Target, ferrous iron transport protein A from Thermoproteota: MDLGRLVPLVTMRPGQRGRIVILDVGRGKARRLMEMGLLPGETVDVVSNSIGPVVVRVRGIILALGRNVASRIWVEVM

Starting nanobody: DVQLQASGGGSVQAGGSLRLSCVASQNLSAGTILGWYRQVPGSQRERVALIGKGNTLNAGSVEGRFTISRDNAKNSIYLQMNNLKPEDSAVYYCRAEHDSIYWGQGTQVTVSS

Folding the sequences together gives this model.
């Protein structure tokens, strides 16, 4: 199996999809993100990413993530 | 290029423990994602555990039994494997996500029932 490159979510372009691999944040923040649907193994679609929050879709729900948080969410680009 | 050397494998009875080590040939930043993967001959290599700067992730099958850790001063990561089961038998590979993907050569773990 070809195990793909891991990149921070904050580096992904609109229209790209990724599979969440690791939430490299503190435990409380990780729990909150997972409660919002950002779980390891879940697919996330990048809706917008310019100078403000990274906007993603996960399980049909739109979420806005601060860039610091998005820089610590590691994804496998699909 | 980064060279990774894995060690610490061996044979152990079910319920036993082993500690794997992986040493990188050069200093890797704290933000580098490091991990352990395993493979049984004829099967795909599977993710076992990952460690980043401030968090870790275990595969569900090893949750509560395996602990990944890192020692940046020694350019090393470790996998403490407790309560080993026969299905944990595999070649274990360390992996670094640096400027490219680097793999260690692997260390065999064999768990007998």
């Amino acid at each position: 199996m070809d195990l793909g490159r891991l990149v921070p979510l904050v580096t992904m372009r609109p229209g790209q999809r990724g599979r969440i691999v690791i939430l490299d944040v503190g435990r409380g923040k990780a729990r909150r993100l997972m409660e919002m649907g950002l779980l390891p193994g879940e697919t996330v679609d990048v809706v917008s990413n310019s100078i403000g929050p990274v906007v993603v879709r996960v399980r049909g729900i739109i979420l806005a993530l601060g860039r610091n948080v998005a820089s610590r969410i590691w994804v496998e680009v699909m | 290029d980064v060279q990774l050397q894995a060690s610490g494998g061996g044979s152990v009875q079910a319920g036993g423990s082993l500690r794997l080590s992986c040493v990188a040939s050069q200093n890797l930043s704290a933000g580098t994602i490091l991990g352990w993967y395993r493979q049984v001959p004829g099967s795909q290599r599977e993710r076992v555990a990952l460690i980043g700067k401030g968090n870790t992730l275990n595969a569900g099958s090893v949750e509560g039994r395996f602990t990944i850790s890192r020692d940046n001063a020694k350019n090393s990561i470790y996998l403490q494997m407790n309560n080993l089961k026969p299905e944990d038998s595999a070649v274990y590979y360390c992996r670094a996500e640096h400027d490219s993907i680097y793999w260690g050569q692997g260390t065999q773990v064999t768990v007998s029932s």

The site spans the target's N-terminal loop (D2 to L6), strand residues V21 to L23 and W74, the D24 to G26 loop, and helical residues A30 and R72. Numbering runs sequentially along each chain, without an antibody scheme.

All structures and binding effects here are computed, and none is measured. Each mutant carries one replacement in the nanobody and is compared with the reference, the best design up to that point.

## L50F

What does an aromatic ring do at position 50 in CDR2?

Prediction: Binding is essentially unchanged. L50 only grazes the target's V21 and I22, whereas phenylalanine rests against V21. The binder's I33 reaches target I22, but its R47 leaves V21, so gains and losses may cancel.

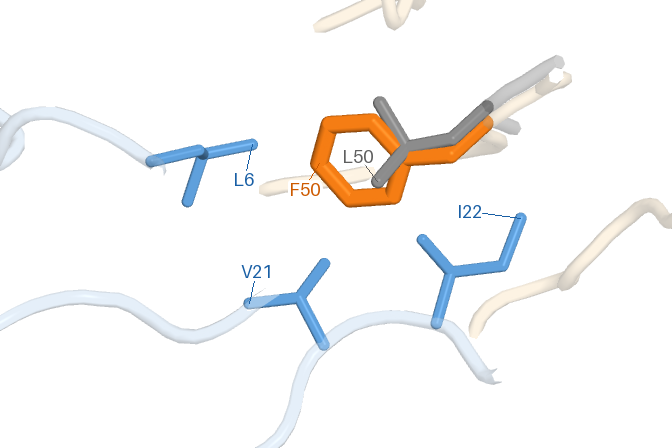
L50F near target L6, V21 and I22, with the old side chain gray, the new one orange and target residues blue. These views use one predicted model apiece and draw its polar contacts as dashes; the description keeps to bonds found in a majority of the models.

## L50I

How about isoleucine at the same position?

Prediction: It ties with the reference in silico. Isoleucine sits more snugly than leucine against the target's V21 and I22, yet extra hydrophobic contact here seems to count for little. L50 stays.

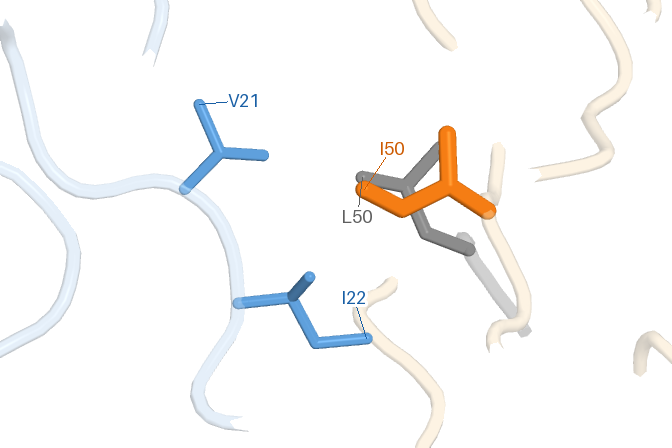
L50I beside target V21 and I22.

## N55D

What if the amide at CDR2 position 55 becomes an acid?

Prediction: The mutant is expected to bind worse. N55 hydrogen-bonds to the target's L23 backbone, lies against D24 and bonds to it through its own backbone. With aspartate, the model finds no reliable binding position. Losing the amide donor and placing a negative charge beside target D24 could both contribute.

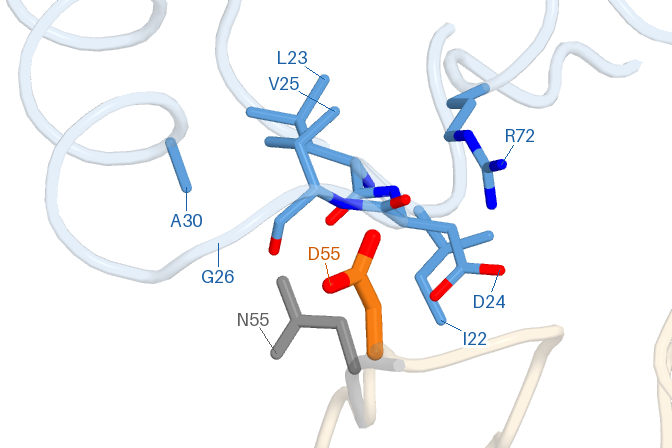
N55D overlaid on the reference pose, near target L23, D24 and V25.

## K53G

What happens when CDR2 position 53 loses its side chain?

Prediction: The replacement is expected to hurt. K53 makes a backbone hydrogen bond to target D24, and the mutant cannot be placed with confidence. Glycine could make that bond too, so the cause may be a floppier loop or the loss of positive charge near an acid.

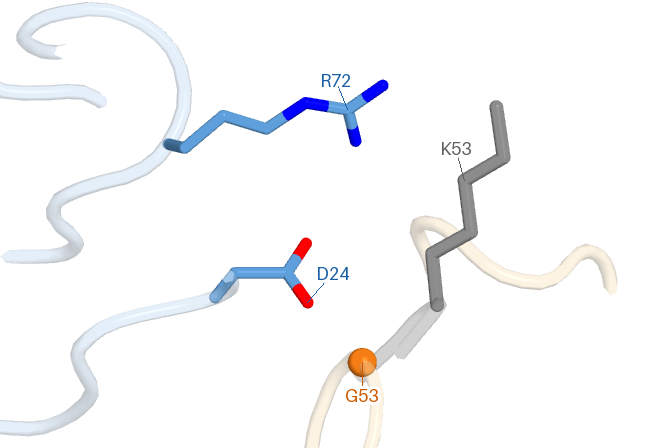
K53G with target D24 and R72.

## D99S

How does serine fare at position 99 in CDR3?

Prediction: It makes no real difference. D99 just brushes target R5, while S99 forms a backbone hydrogen bond to it. The binder's E97 loses its bond to the target's L6 backbone, which may offset the gain.

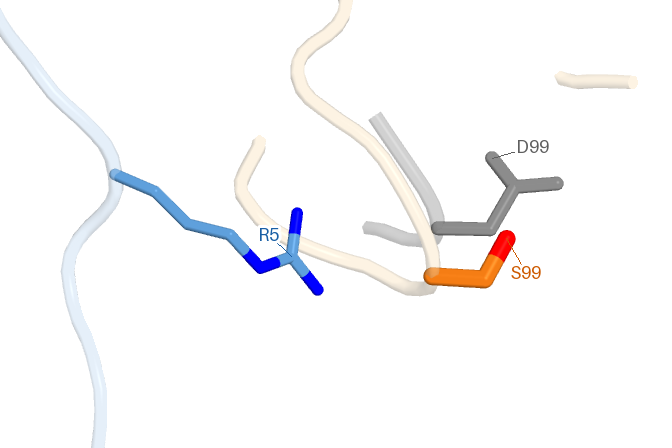
D99S next to target R5.

## D99E

And a longer acid there?

Prediction: This mutant is level with the reference. E99 also gains a backbone bond to target R5 as binder E97 loses its bond to L6. The binder's R47 and L57 let go of target V21 and P40, respectively. Position 99 appears tolerant, and D99 remains.

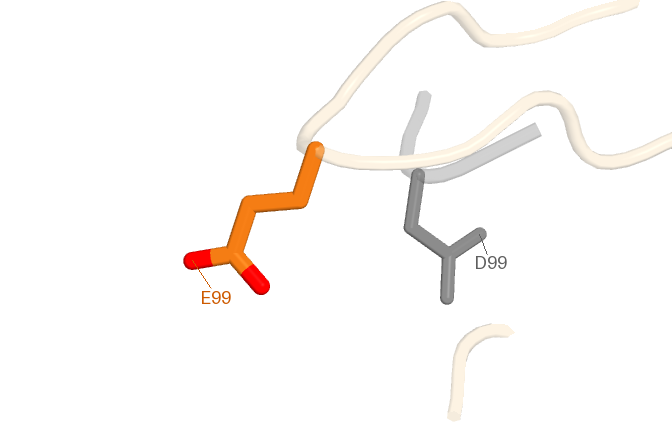
D99E, with no target residue close enough to draw.

## S100N

What does asparagine do one step further along CDR3?

Prediction: Binding should stay about the same. Serine and asparagine alike only skim target R5, so this swap of small polar residues has little to act on.

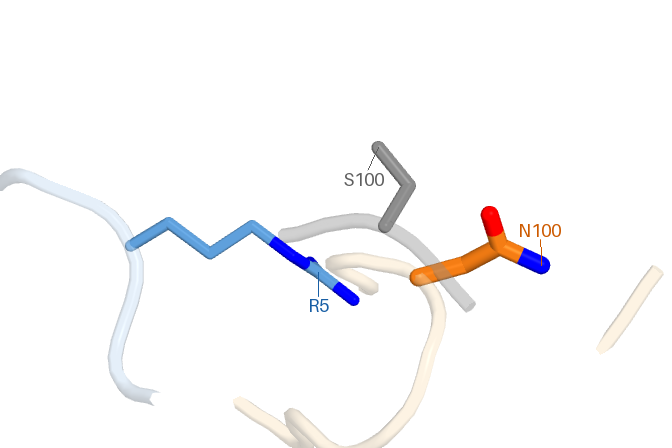
S100N near target R5.

## K53R

How does arginine compare with lysine at CDR2 position 53?

Prediction: The two perform about equally. R53 keeps the backbone bond to target D24, adds a salt bridge to it and lies against D24 and R72. However, its charge sits near the positive R72, binder G54 loses its bond to D24, and contacts with target V21 and P40 disappear. These changes plausibly balance out, and the starting design is still the reference.

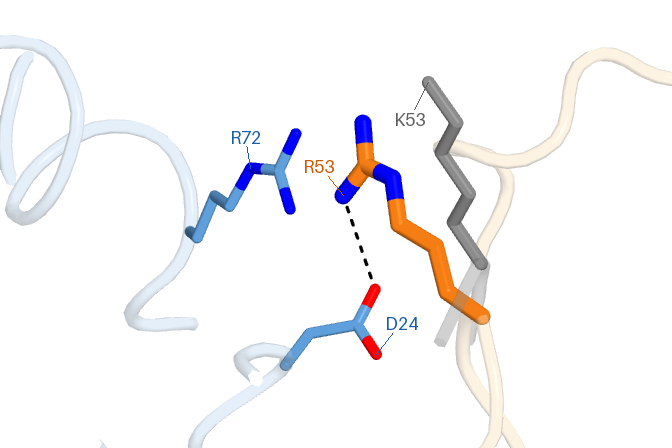
K53R with target D24 and R72.

## E97D

What follows from shortening the acid at CDR3 position 97?

Prediction: The mutant outperforms the reference in silico by a wide margin. E97 lies against the target's R5 and L6, forming a salt bridge with R5 and a hydrogen bond to the L6 backbone. D97 gives up R5 but keeps the bond and packing at L6. Meanwhile, binder R95 extends its backbone-directed bonding from target G4 to L3, and binder R47 leaves V21.

The shorter side chain may let CDR3 settle more closely along the target's N-terminal backbone, which could be worth more than an exposed salt bridge. E97D becomes the reference.

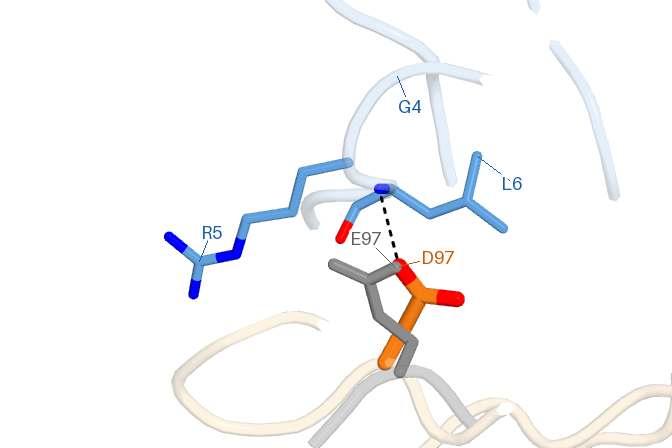
E97D beside target G4, R5 and L6.

## R95S

What if the arginine at CDR3 position 95 becomes serine?

Prediction: Weaker binding is expected. R95 hydrogen-bonds to the backbone of target L3 and G4, while serine, probably too short to reach, makes no lasting contact. Binder I101 also slips off target R5.

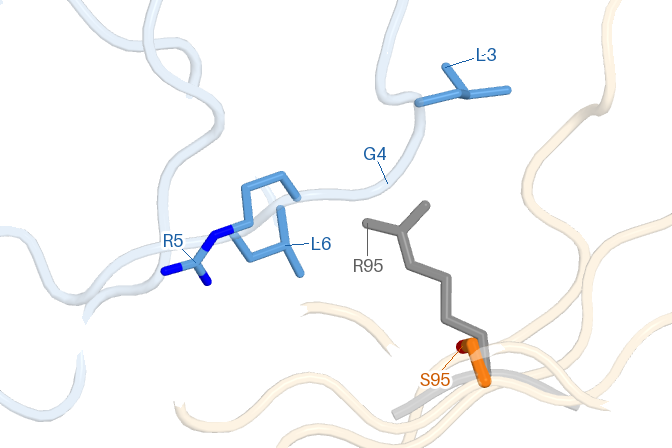
R95S with target L3, G4, R5 and L6.

## R95Q

How does glutamine do in that place?

Prediction: It underperforms badly in silico. Although longer than serine and able to donate hydrogen bonds, Q95 also fails to hold the target's L3 and G4. Binder D97 picks up a salt bridge with target R5 and stops resting against L6. That salt bridge evidently cannot make up for the missing arginine.

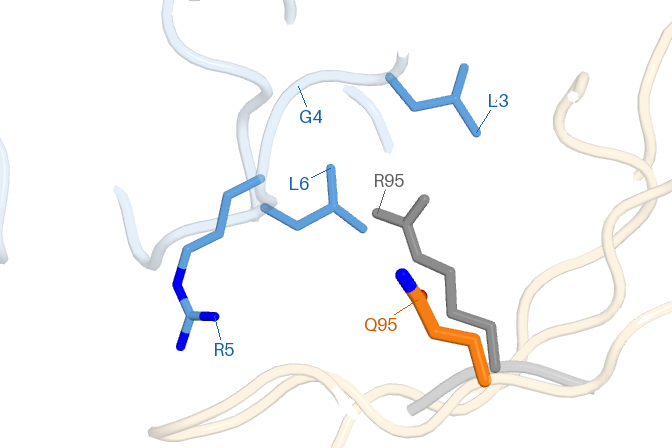
R95Q alongside target L3, G4, R5 and L6.

## T32W

What does a bulky ring do at position 32 in CDR1?

Prediction: This mutant is predicted to bind worse. Like threonine, tryptophan makes only glancing contact with target W74. Binder R47 gains a salt bridge to target E76 and binder L50 meets L6, but R95 loses its bond to the target's L3 backbone. The bulk may disturb CDR3 indirectly.

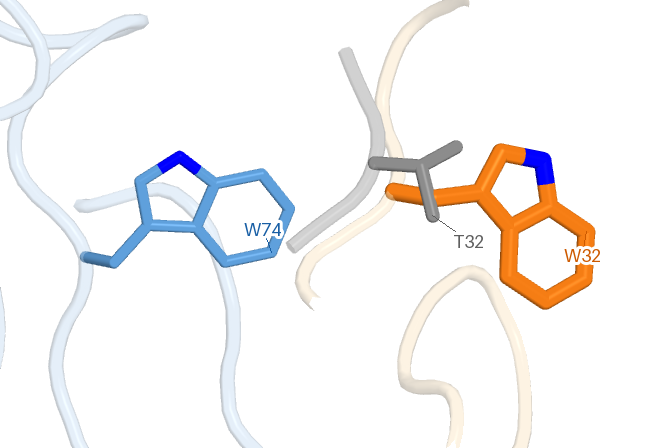
T32W near target W74.

## H98D

What about an acid at CDR3 position 98?

Prediction: It underperforms the reference. H98 makes a backbone hydrogen bond to target R5, whereas D98 hardly reaches that residue despite its opposite charge. Binder K53 moves away from the like-charged target R72, but this does not compensate. A run of acids from 97 to 99 may distort the loop.

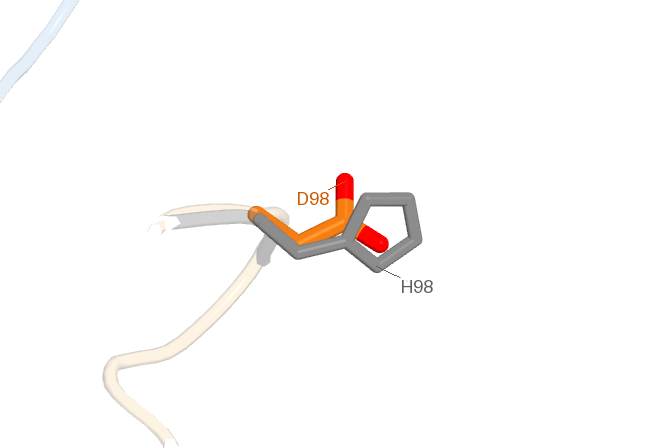
H98D, with no target residue within drawing range.

## R95G

Back at position 95, what does glycine do?

Prediction: The replacement is expected to hurt. The bonds to target L3 and G4 vanish and the nanobody shifts. Its H98, D99 and I101 all lose their hold on target R5, while its I33 meets D24. Together with serine and glutamine, this suggests that R95 anchors CDR3.

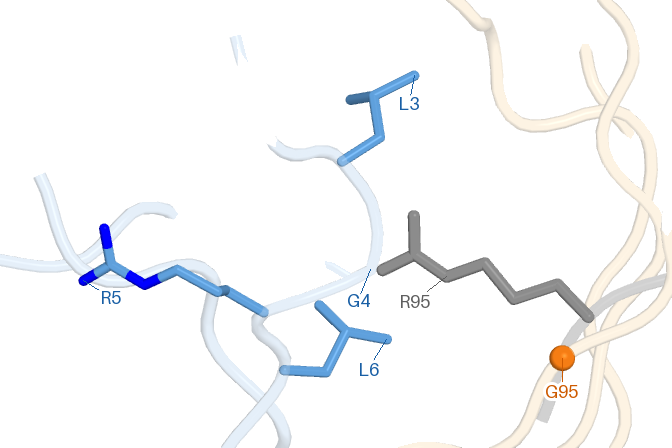
R95G with target L3, G4, R5 and L6.

## D97L

How does leucine fare at CDR3 position 97?

Prediction: Binding is expected to fall sharply. D97 rests against target L6 and hydrogen-bonds to its backbone, and with leucine no dependable pose emerges. A hydrocarbon side chain could offer the packing but cannot make the bond, which likely matters more.

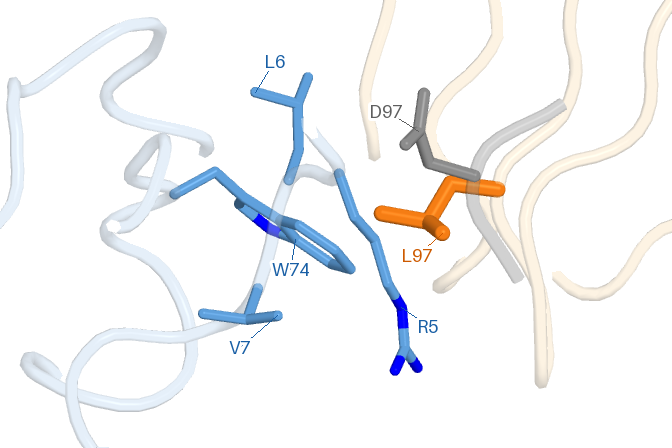
D97L overlaid on the reference pose, near target R5, L6, V7 and W74.

## D97V

And the smaller valine?

Prediction: It is also predicted to bind far worse. Without the bond to target L6, the nanobody moves, bringing its V97 and I33 against target V7 and P8 and its L50 against L6. Binder N55, L57 and H98 lose their contacts with the target's L23, V21 and R5, respectively. The acid at 97 seems to keep the interface in register, and D97 stays.

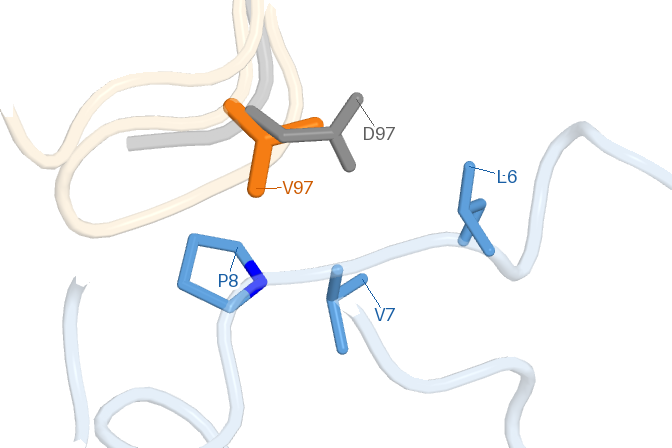
D97V near target L6, V7 and P8, with the previous binder overlaid on the new pose.

## G31D

What does aspartate do at CDR1 position 31?

Prediction: No meaningful change is expected. Both residues stay at the fringe of target W74. Elsewhere, binder R47 gains a salt bridge with target D2, without apparent benefit, so G31 is kept.

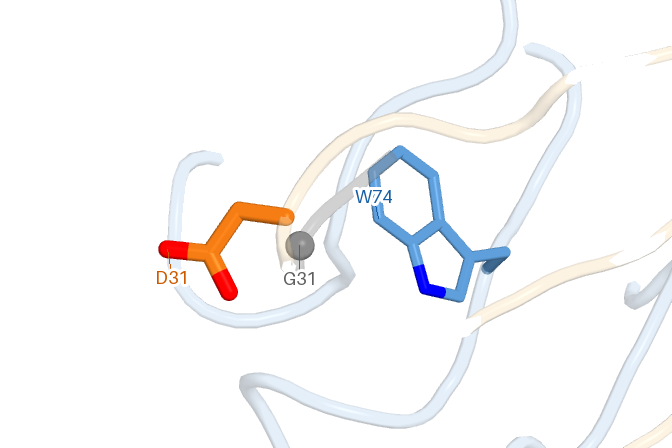
G31D near target W74.

## G52E

What if the glycine at CDR2 position 52 becomes glutamate?

Prediction: The mutant falls far behind in silico. G52 makes only faint contact with the target's I22 and D24, yet E52 leaves the model without a convincing complex. There may be no room for a side chain, and an acid near target D24 could add repulsion.

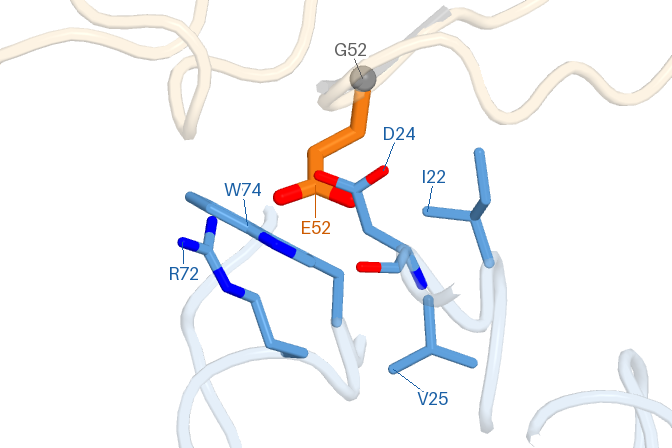
G52E overlaid on the reference pose, near target I22, D24, V25, R72 and W74.

## G54Y

What if the glycine at CDR2 position 54 becomes tyrosine?

Prediction: The replacement is expected to help. G54 offers just a backbone hydrogen bond to target D24. Tyrosine keeps it and lays its side chain against the target's D24, V25 and R72. An aromatic ring suits both valine's hydrocarbon and arginine's flat charged group, so the gain probably comes from covering this surface. G54Y joins the reference.

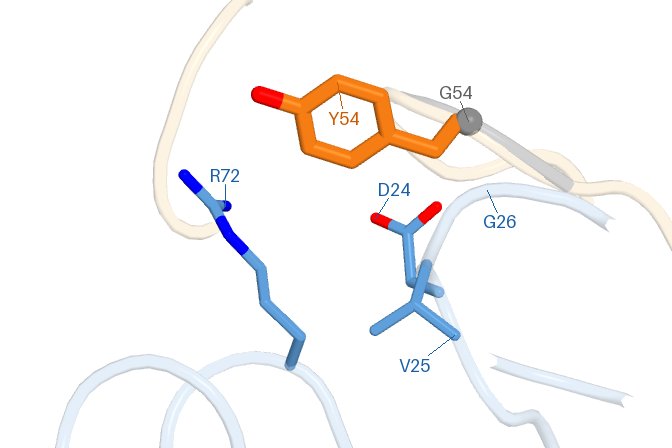
G54Y among target D24, V25, G26 and R72.

## What this target wants

The best design overall is G54Y/E97D: DVQLQASGGGSVQAGGSLRLSCVASQNLSAGTILGWYRQVPGSQRERVALIGKYNTLNAGSVEGRFTISRDNAKNSIYLQMNNLKPEDSAVYYCRADHDSIYWGQGTQVTVSS

It is predicted to bind far better than the starting nanobody, though confidence in its modelled interface is only moderate.

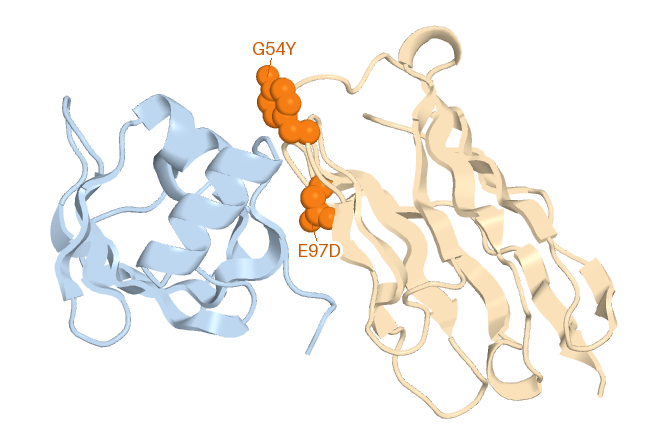
The final complex, with the target pale blue, the binder pale orange and the side chains changed by G54Y/E97D as orange spheres.

The predictions favor a binder that grips the target's exposed backbone. Along the N-terminal loop, that means arginine at binder position 95 to reach target L3 and G4, and a short acid at 97 to bond with L6. Histidine is preferred over aspartate at 98. Around target L23 and D24, the favored CDR2 has glycine at 52, lysine or arginine at 53, tyrosine at 54 and asparagine at 55.

Hydrophobic contacts fill in the rest, with binder I33, L50 and L57 against the target's V21, I22 and W74, and framework Y37 and W103 against target L3. Of these binder positions only 50 is varied, and like 31, 99 and 100 it accepts the tested replacements without predicted gain.

The predictions disfavor acids at binder positions 52 and 55, glycine at 53, tryptophan at 32, hydrophobic residues at 97 and giving up R95. Salt bridges are a poor guide here, since none of the mutants that gains one is predicted to bind better.